# Fitting a helical minibinder to an FDX-ACB domain

The binder covered a stretch of beta strand, the loop after it and part of a neighbouring helix on the FDX-ACB domain of the phenylalanine-tRNA ligase beta subunit from Protochlamydia amoebophila. All structures and effects on binding were computed by a model, not measured.

Target sequence: AIYPGSERDWTFTIKTSVPFAEIIKAIHEQKSDLLENVLLLDIYRSEKLTVGHQNMTLRFIYRDFSKTIAQEVVENEHQRLKTAVSQKFANDLK

Starting binder, the first working design: SVEERVDFLLEKFSKAKTKEEARKIGKQIFEILYNFLTKENGVSFSEEDYNEMVYQMKIFADTQFEKRMKGEEVIPENFAIMVKDVIENFISQQ

In silico complex, binder last:
Amino acid sequence: AIYPGSERDWTFTIKTSVPFAEIIKAIHEQKSDLLENVLLLDIYRSEKLTVGHQNMTLRFIYRDFSKTIAQEVVENEHQRLKTAVSQKFANDLK
Amino acid sequence: SVEERVDFLLEKFSKAKTKEEARKIGKQIFEILYNFLTKENGVSFSEEDYNEMVYQMKIFADTQFEKRMKGEEVIPENFAIMVKDVIENFISQQ
């Protein structure tokens, strides 16, 4: 049987010069055993934001084929992935 | 030009009255960008990869439609940006 997944959405402000593919690559390089998928949900570019920046919203889907993952475990893994992305792109994030 | 065709469809996309309509117009925009980018880069994709890109396009269409129904600011051009980002991400994995 397929166990339900958990979703975590993250919106951050980042330079438009950073390719989406590089962000995805950075996440996959963490080799999370819990991360099933990362989806781009939204990009918001507006004059209201810092010049050359956009808001990007990613949906992280966490799943374990063998069990329902405890939410504390999901949250800890999600924070680990967010930290890794934040550190790699520290000079590009607002 | 590709830009003029996409701009025309983005206007229609911004006025879609149902999720189904938004997805249908979004698919037309996707096809234009997909054909342009794959030809420009000399790549082709399996049916599985193509369908995954279409799935992600439908998420973008749903998200923008839902934001518009909630009265949130929606910039239709950002839909095209998101579609391009996804296609380029798949291309980068070649």

The binder's third helix lay against target L39, L40 and D42, and the following loop reached target Y44 and K48. Its fourth helix covered target I43, R45, F20 and A21.

## Trial 1: Q56R+Q64F+D85Y

Q56R+Q64F+D85Y ranked far better and became the working design. In the fourth helix, D85 had touched only target F20. Tyrosine also reached target L40 and I43 and hydrogen-bonded to R45 and Q54. A ring tipped with a hydroxyl plausibly suited this hydrophobic patch with polar neighbours. Binder R56 only grazed the strand and F64 made no steady contact, though no swap was tested alone.

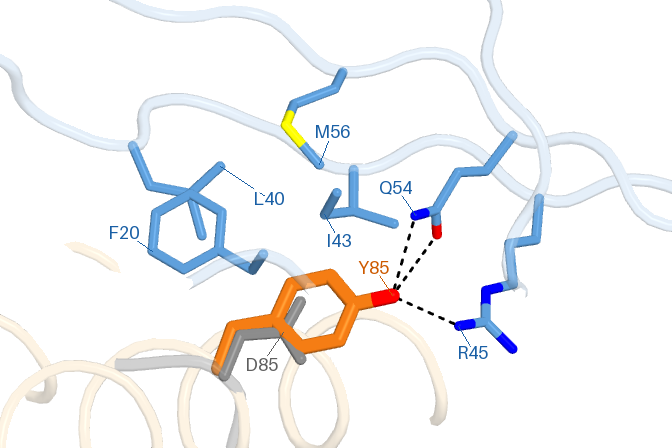
D85Y, old side chain gray and new orange, with target F20, L40, I43, R45 and Q54 in blue. Throughout, dashed lines are the polar contacts of just the one model drawn; some don't hold up in repeat predictions, and the text doesn't count them.

## Trial 2: D49E+I59V+N89Y

D49E+I59V+N89Y was predicted to be harmless, without gain, and was not kept. Tyrosine retained the asparagine's contacts with target F20 and I24 and added A21, so extra bulk apparently offered little. Binder positions 49 and 59 had no steady contacts.

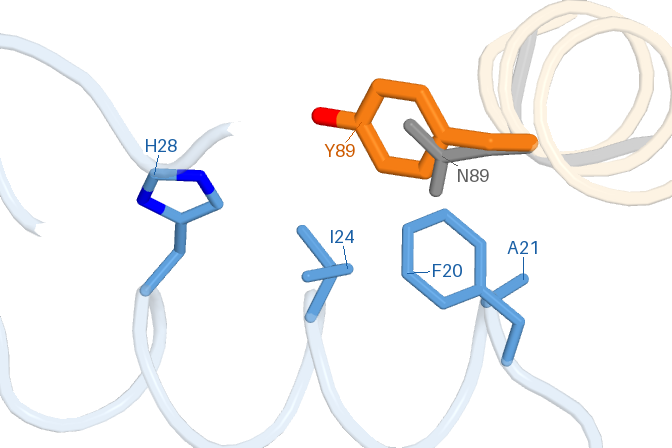
N89Y beside target F20, A21, I24 and H28.

## Trial 3: Q28E+V54E+N89D

Q28E+V54E+N89D ranked about level, leaving the working design unchanged. Aspartate, close to asparagine in shape, still rested against target F20 and I24, and neither new glutamate engaged the target.

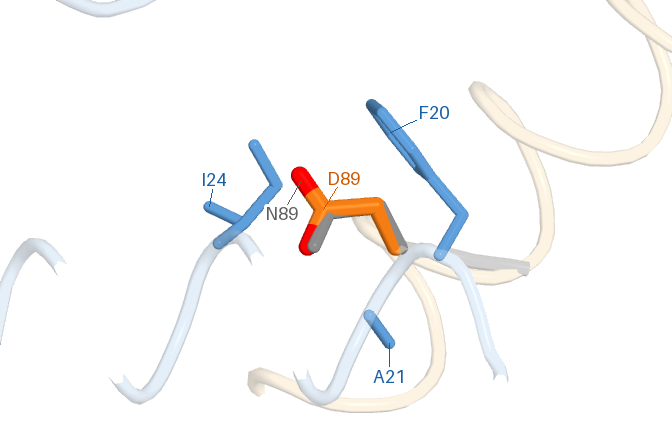
N89D with target F20, A21 and I24.

## Trial 4: E73S+I75D+M82K+N89L

E73S+I75D+M82K+N89L was predicted to be severely damaging and was dropped. Binder M82 had lain against target L40, D42 and I43, and lysine may have brought charge too near those hydrophobic side chains. The complex could not be modelled reliably, so the cause remained uncertain.

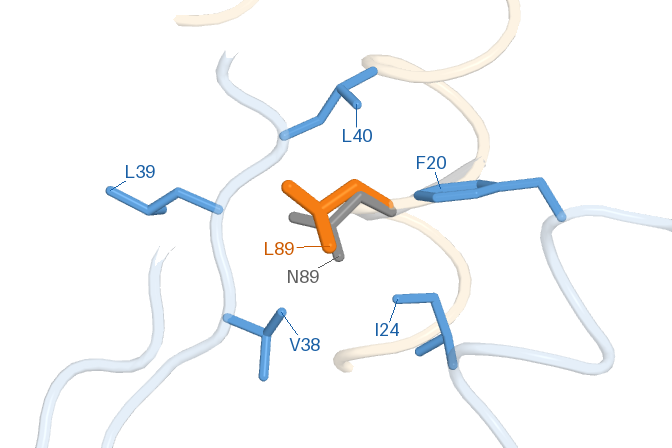
N89L, with the old binder laid onto the new pose, and target F20, I24, V38, L39 and L40.

## Trial 5: R56W+K67N+E88W

R56W+K67N+E88W ranked far worse and was discarded. The original residues had only brushed the target, at N37 to L39, D42 and A21 respectively. Two tryptophans may have been hard to accommodate, but no dependable pose emerged to support that.

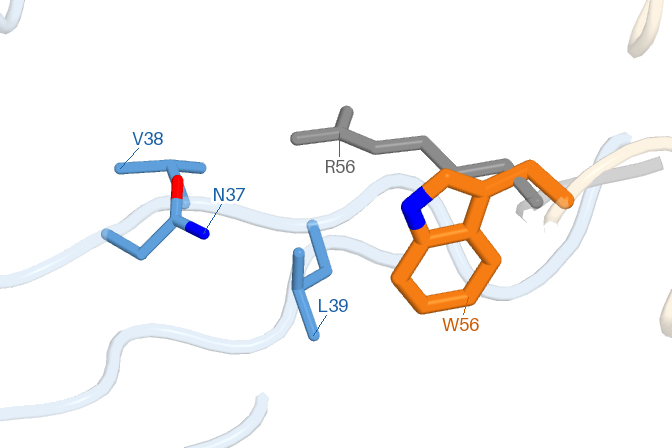
R56W with target N37, V38 and L39.

## Trial 6: E73F+I81D+Y85H

E73F+I81D+Y85H was predicted to be very harmful and was rejected. It replaced both the well-connected binder Y85 and I81, which had leaned on target R45. Lost hydrophobic surface was a plausible cause, although the new placement was too uncertain to read.

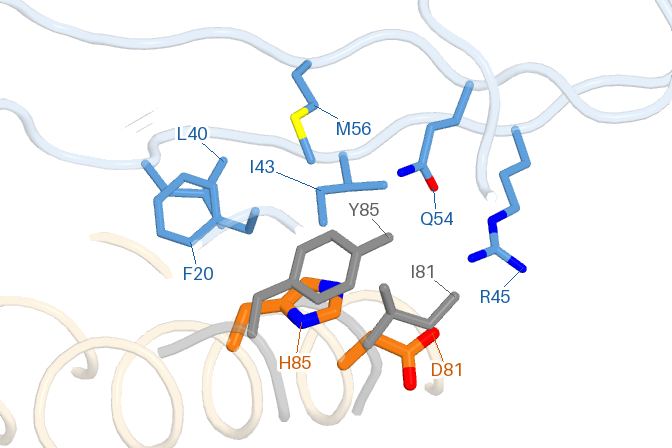
Y85H and I81D with target F20, L40, I43, R45 and Q54.

## Trial 7: S14G+I75Y+Y85E

S14G+I75Y+Y85E was predicted to be tolerated, but brought no gain and was not adopted. Glutamate lost the tyrosine's hydrogen bonds, yet stayed against target F20 and I43 and bonded to the F20 backbone. In the binder's loop, Y75 settled on target Y44, which isoleucine had only skimmed. These contacts may have compensated; binder G14 made none steadily.

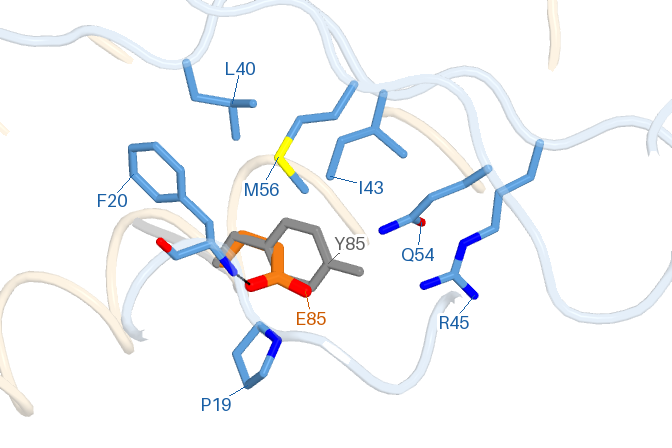
Y85E near target P19, F20, I43, R45 and Q54.

## Trial 8: F45L+I75K+M82A+Y85E

F45L+I75K+M82A+Y85E ranked far worse and was set aside. Binder E85 again bonded to the target F20 backbone and K75 formed a salt bridge with target E47, but A82 scarcely reached target L40 and I43. Shrinking positions 82 and 85 together probably left too little covering that patch.

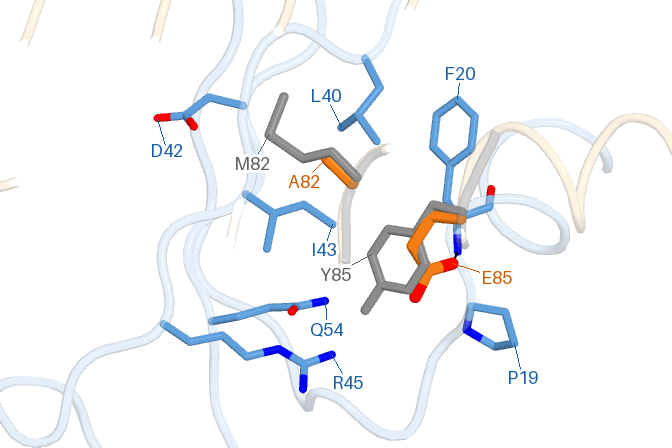
Y85E and M82A with target F20, L40, D42 and I43.

## Trial 9: R56T+F60M+M82I

R56T+F60M+M82I was predicted to be strongly damaging and was not retained. Binder T56 lost touch with the strand, position 60 moved from target L40 to L41, and position 82 lost target I43. These small losses may have added up, even with Y85 present.

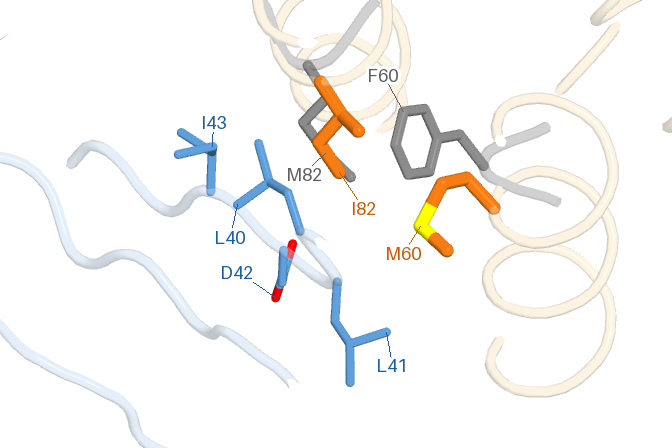
M82I and F60M along target L40, L41, D42 and I43.

## Trial 10: I75L+N78D+Y85L

I75L+N78D+Y85L ranked far worse, so the working design stood. Binder L85 kept only target F20 and had no hydroxyl to offer R45 or Q54, a likely cost. Position 78 also switched its hydrogen bond from the backbone of target I43 to that of R45.

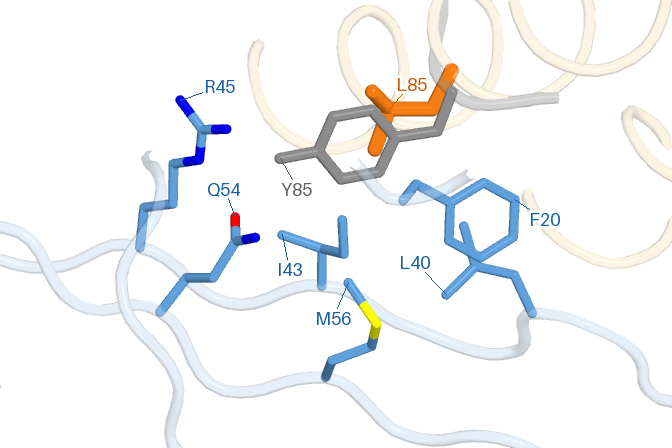
Y85L with target F20, L40, I43, R45 and Q54.

## Trial 11: R56Q+M82F+Y85L

R56Q+M82F+Y85L was predicted to be neutral and was not carried forward. Binder L85 again touched only target F20, but F82 spanned target L40 through I43, adding L41, and Q56 bonded to the target L40 backbone. Fuller contact along the strand may have offset the missing tyrosine.

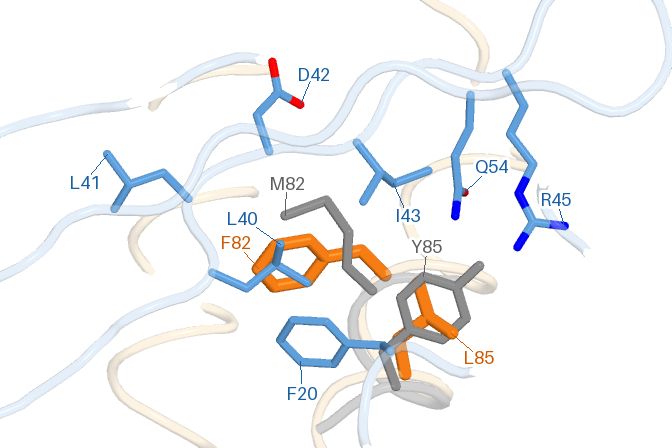
Y85L and M82F with target F20, L40, L41, D42 and I43.

## Trial 12: S1G+K58L+N78D

S1G+K58L+N78D ranked worse and was dropped. Of these positions only 78 contacted the target, again trading the backbone of target I43 for that of R45. Aspartate lacks asparagine's hydrogen-bond donor, which may have mattered, but trials 3 and 7 had made that same trade without penalty.

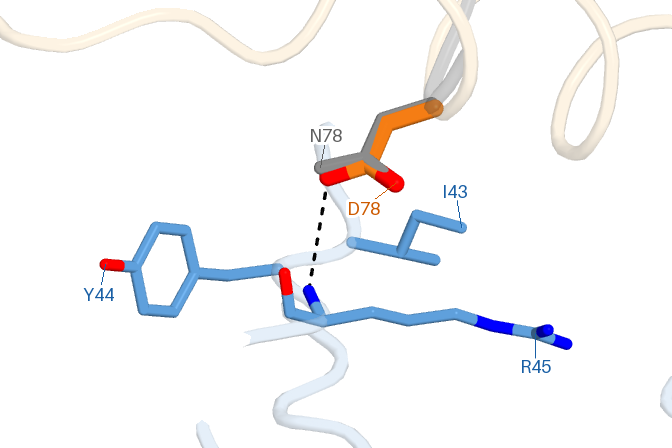
N78D beside target I43, Y44 and R45.

## Trial 13: F36E+M82A+N89D+S92E

F36E+M82A+N89D+S92E was predicted to be slightly helpful and became the working design. Binder A82 kept only target I43, D89 exchanged target I24 for A21, and E92 met target A21 near the like charge of E22. Binder E36 made no steady contact.

These changes hardly explained a gain, but elsewhere binder R56 acquired hydrogen bonds to target N37 and the V38 backbone. Unlike in trial 8, Y85 remained, perhaps making alanine affordable.

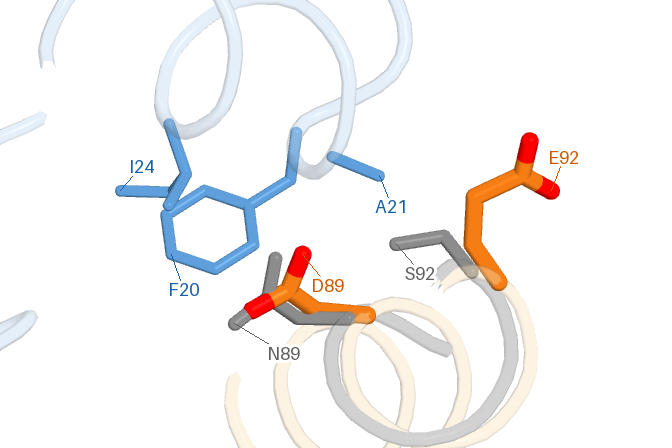
N89D and S92E with target F20, A21 and I24.

## Trial 14: Y55V+R56Q+K67R

Y55V+R56Q+K67R ranked worse than the updated working design and was rejected. Binder R67 preserved the salt bridge to target D42, while V55 lost a faint contact with target L39. Glutamine bonded to the target L40 backbone in place of N37 and V38, suggesting that arginine's reach was useful in this setting.

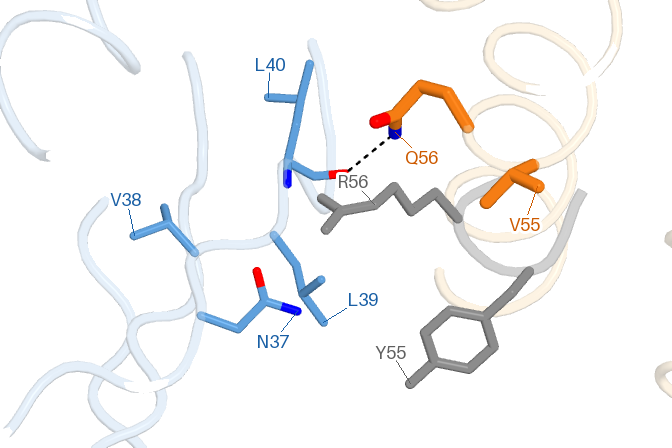
R56Q and Y55V with target N37, V38, L39 and L40.

## Trial 15: T63V+Y85M+E92F

T63V+Y85M+E92F was predicted to be harmful and was not kept. Methionine still covered target F20, L40 and I43 but lost the bonds to R45 and Q54. Valine gave up threonine's bond to the target L41 backbone, and binder F92 left target A21. Hydrophobic contact apparently did not replace the polar interactions.

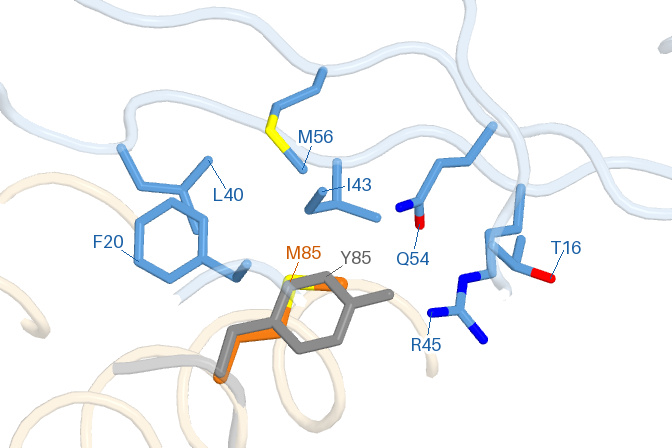
Y85M with target F20, L40, I43, R45 and Q54.

## Trial 16: F60I+T63N+K67N

F60I+T63N+K67N was predicted to be advantageous and became the working design. Along the binder's third helix, I60 stayed on target L40, and N63 kept the bond to the target L41 backbone while resting against that residue. The salt bridge to target D42 disappeared, and binder F64 now met D42, while Y85 added target M56. The helix may have seated better, though no single swap could be credited.

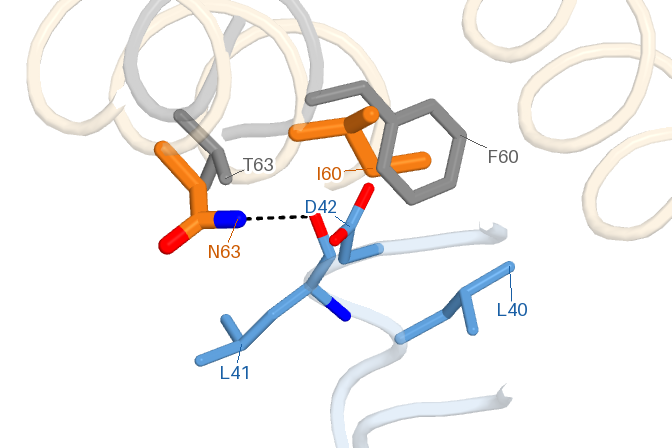
T63N and F60I beside target L40, L41 and D42.

## Trial 17: R56L+N63Y+Y85F

R56L+N63Y+Y85F ranked far worse and was discarded. All three positions lost their hydrogen bonds, the pose shifted, and binder F85 retained only target F20 and L40. Those polar groups had probably helped hold the helices in register, although the bulk of Y63 may also have interfered.

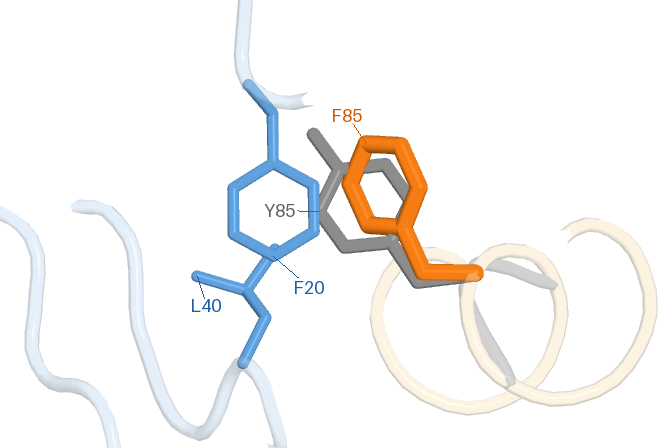
Y85F, with the old binder laid onto the new pose, and target F20 and L40.

## What this target wants from a binder

The best design came from trial 16. It ranked far better than the start, had a confidently predicted interface, and carried F36E+Q56R+F60I+T63N+Q64F+K67N+M82A+D85Y+N89D+S92E.

Final sequence: SVEERVDFLLEKFSKAKTKEEARKIGKQIFEILYNELTKENGVSFSEEDYNEMVYRMKIIADNFFENRMKGEEVIPENFAIAVKYVIEDFIEQQ

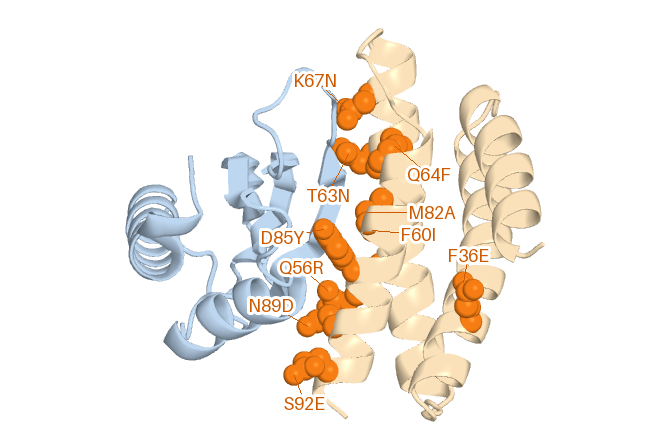
The whole final complex, target pale blue and binder pale orange, with side chains that differ from the start as orange spheres.

The predictions favored hydrophobic cover over target F20, L40 and I43, edged with hydrogen bonds. Tyrosine at binder position 85 supplied both; replacements broke even only alongside a new aromatic residue at 75 or 82. Along the target strand, the favored combination was a long hydrogen-bond donor at binder 56, hydrophobic side chains at 60 and 81, and neutral amides at 63 and 78 to meet the backbone. Binder E73 tied the loop to target Y44 and K48.

Binder position 89 accepted varied side chains, and the salt bridge from 67 was dispensable. The predictions disfavored combinations that shrank 82 and 85 together, put aspartate at 78, or stripped hydrogen bonds from 63 and 85 at once, though each lesson was inferred from swaps made in groups.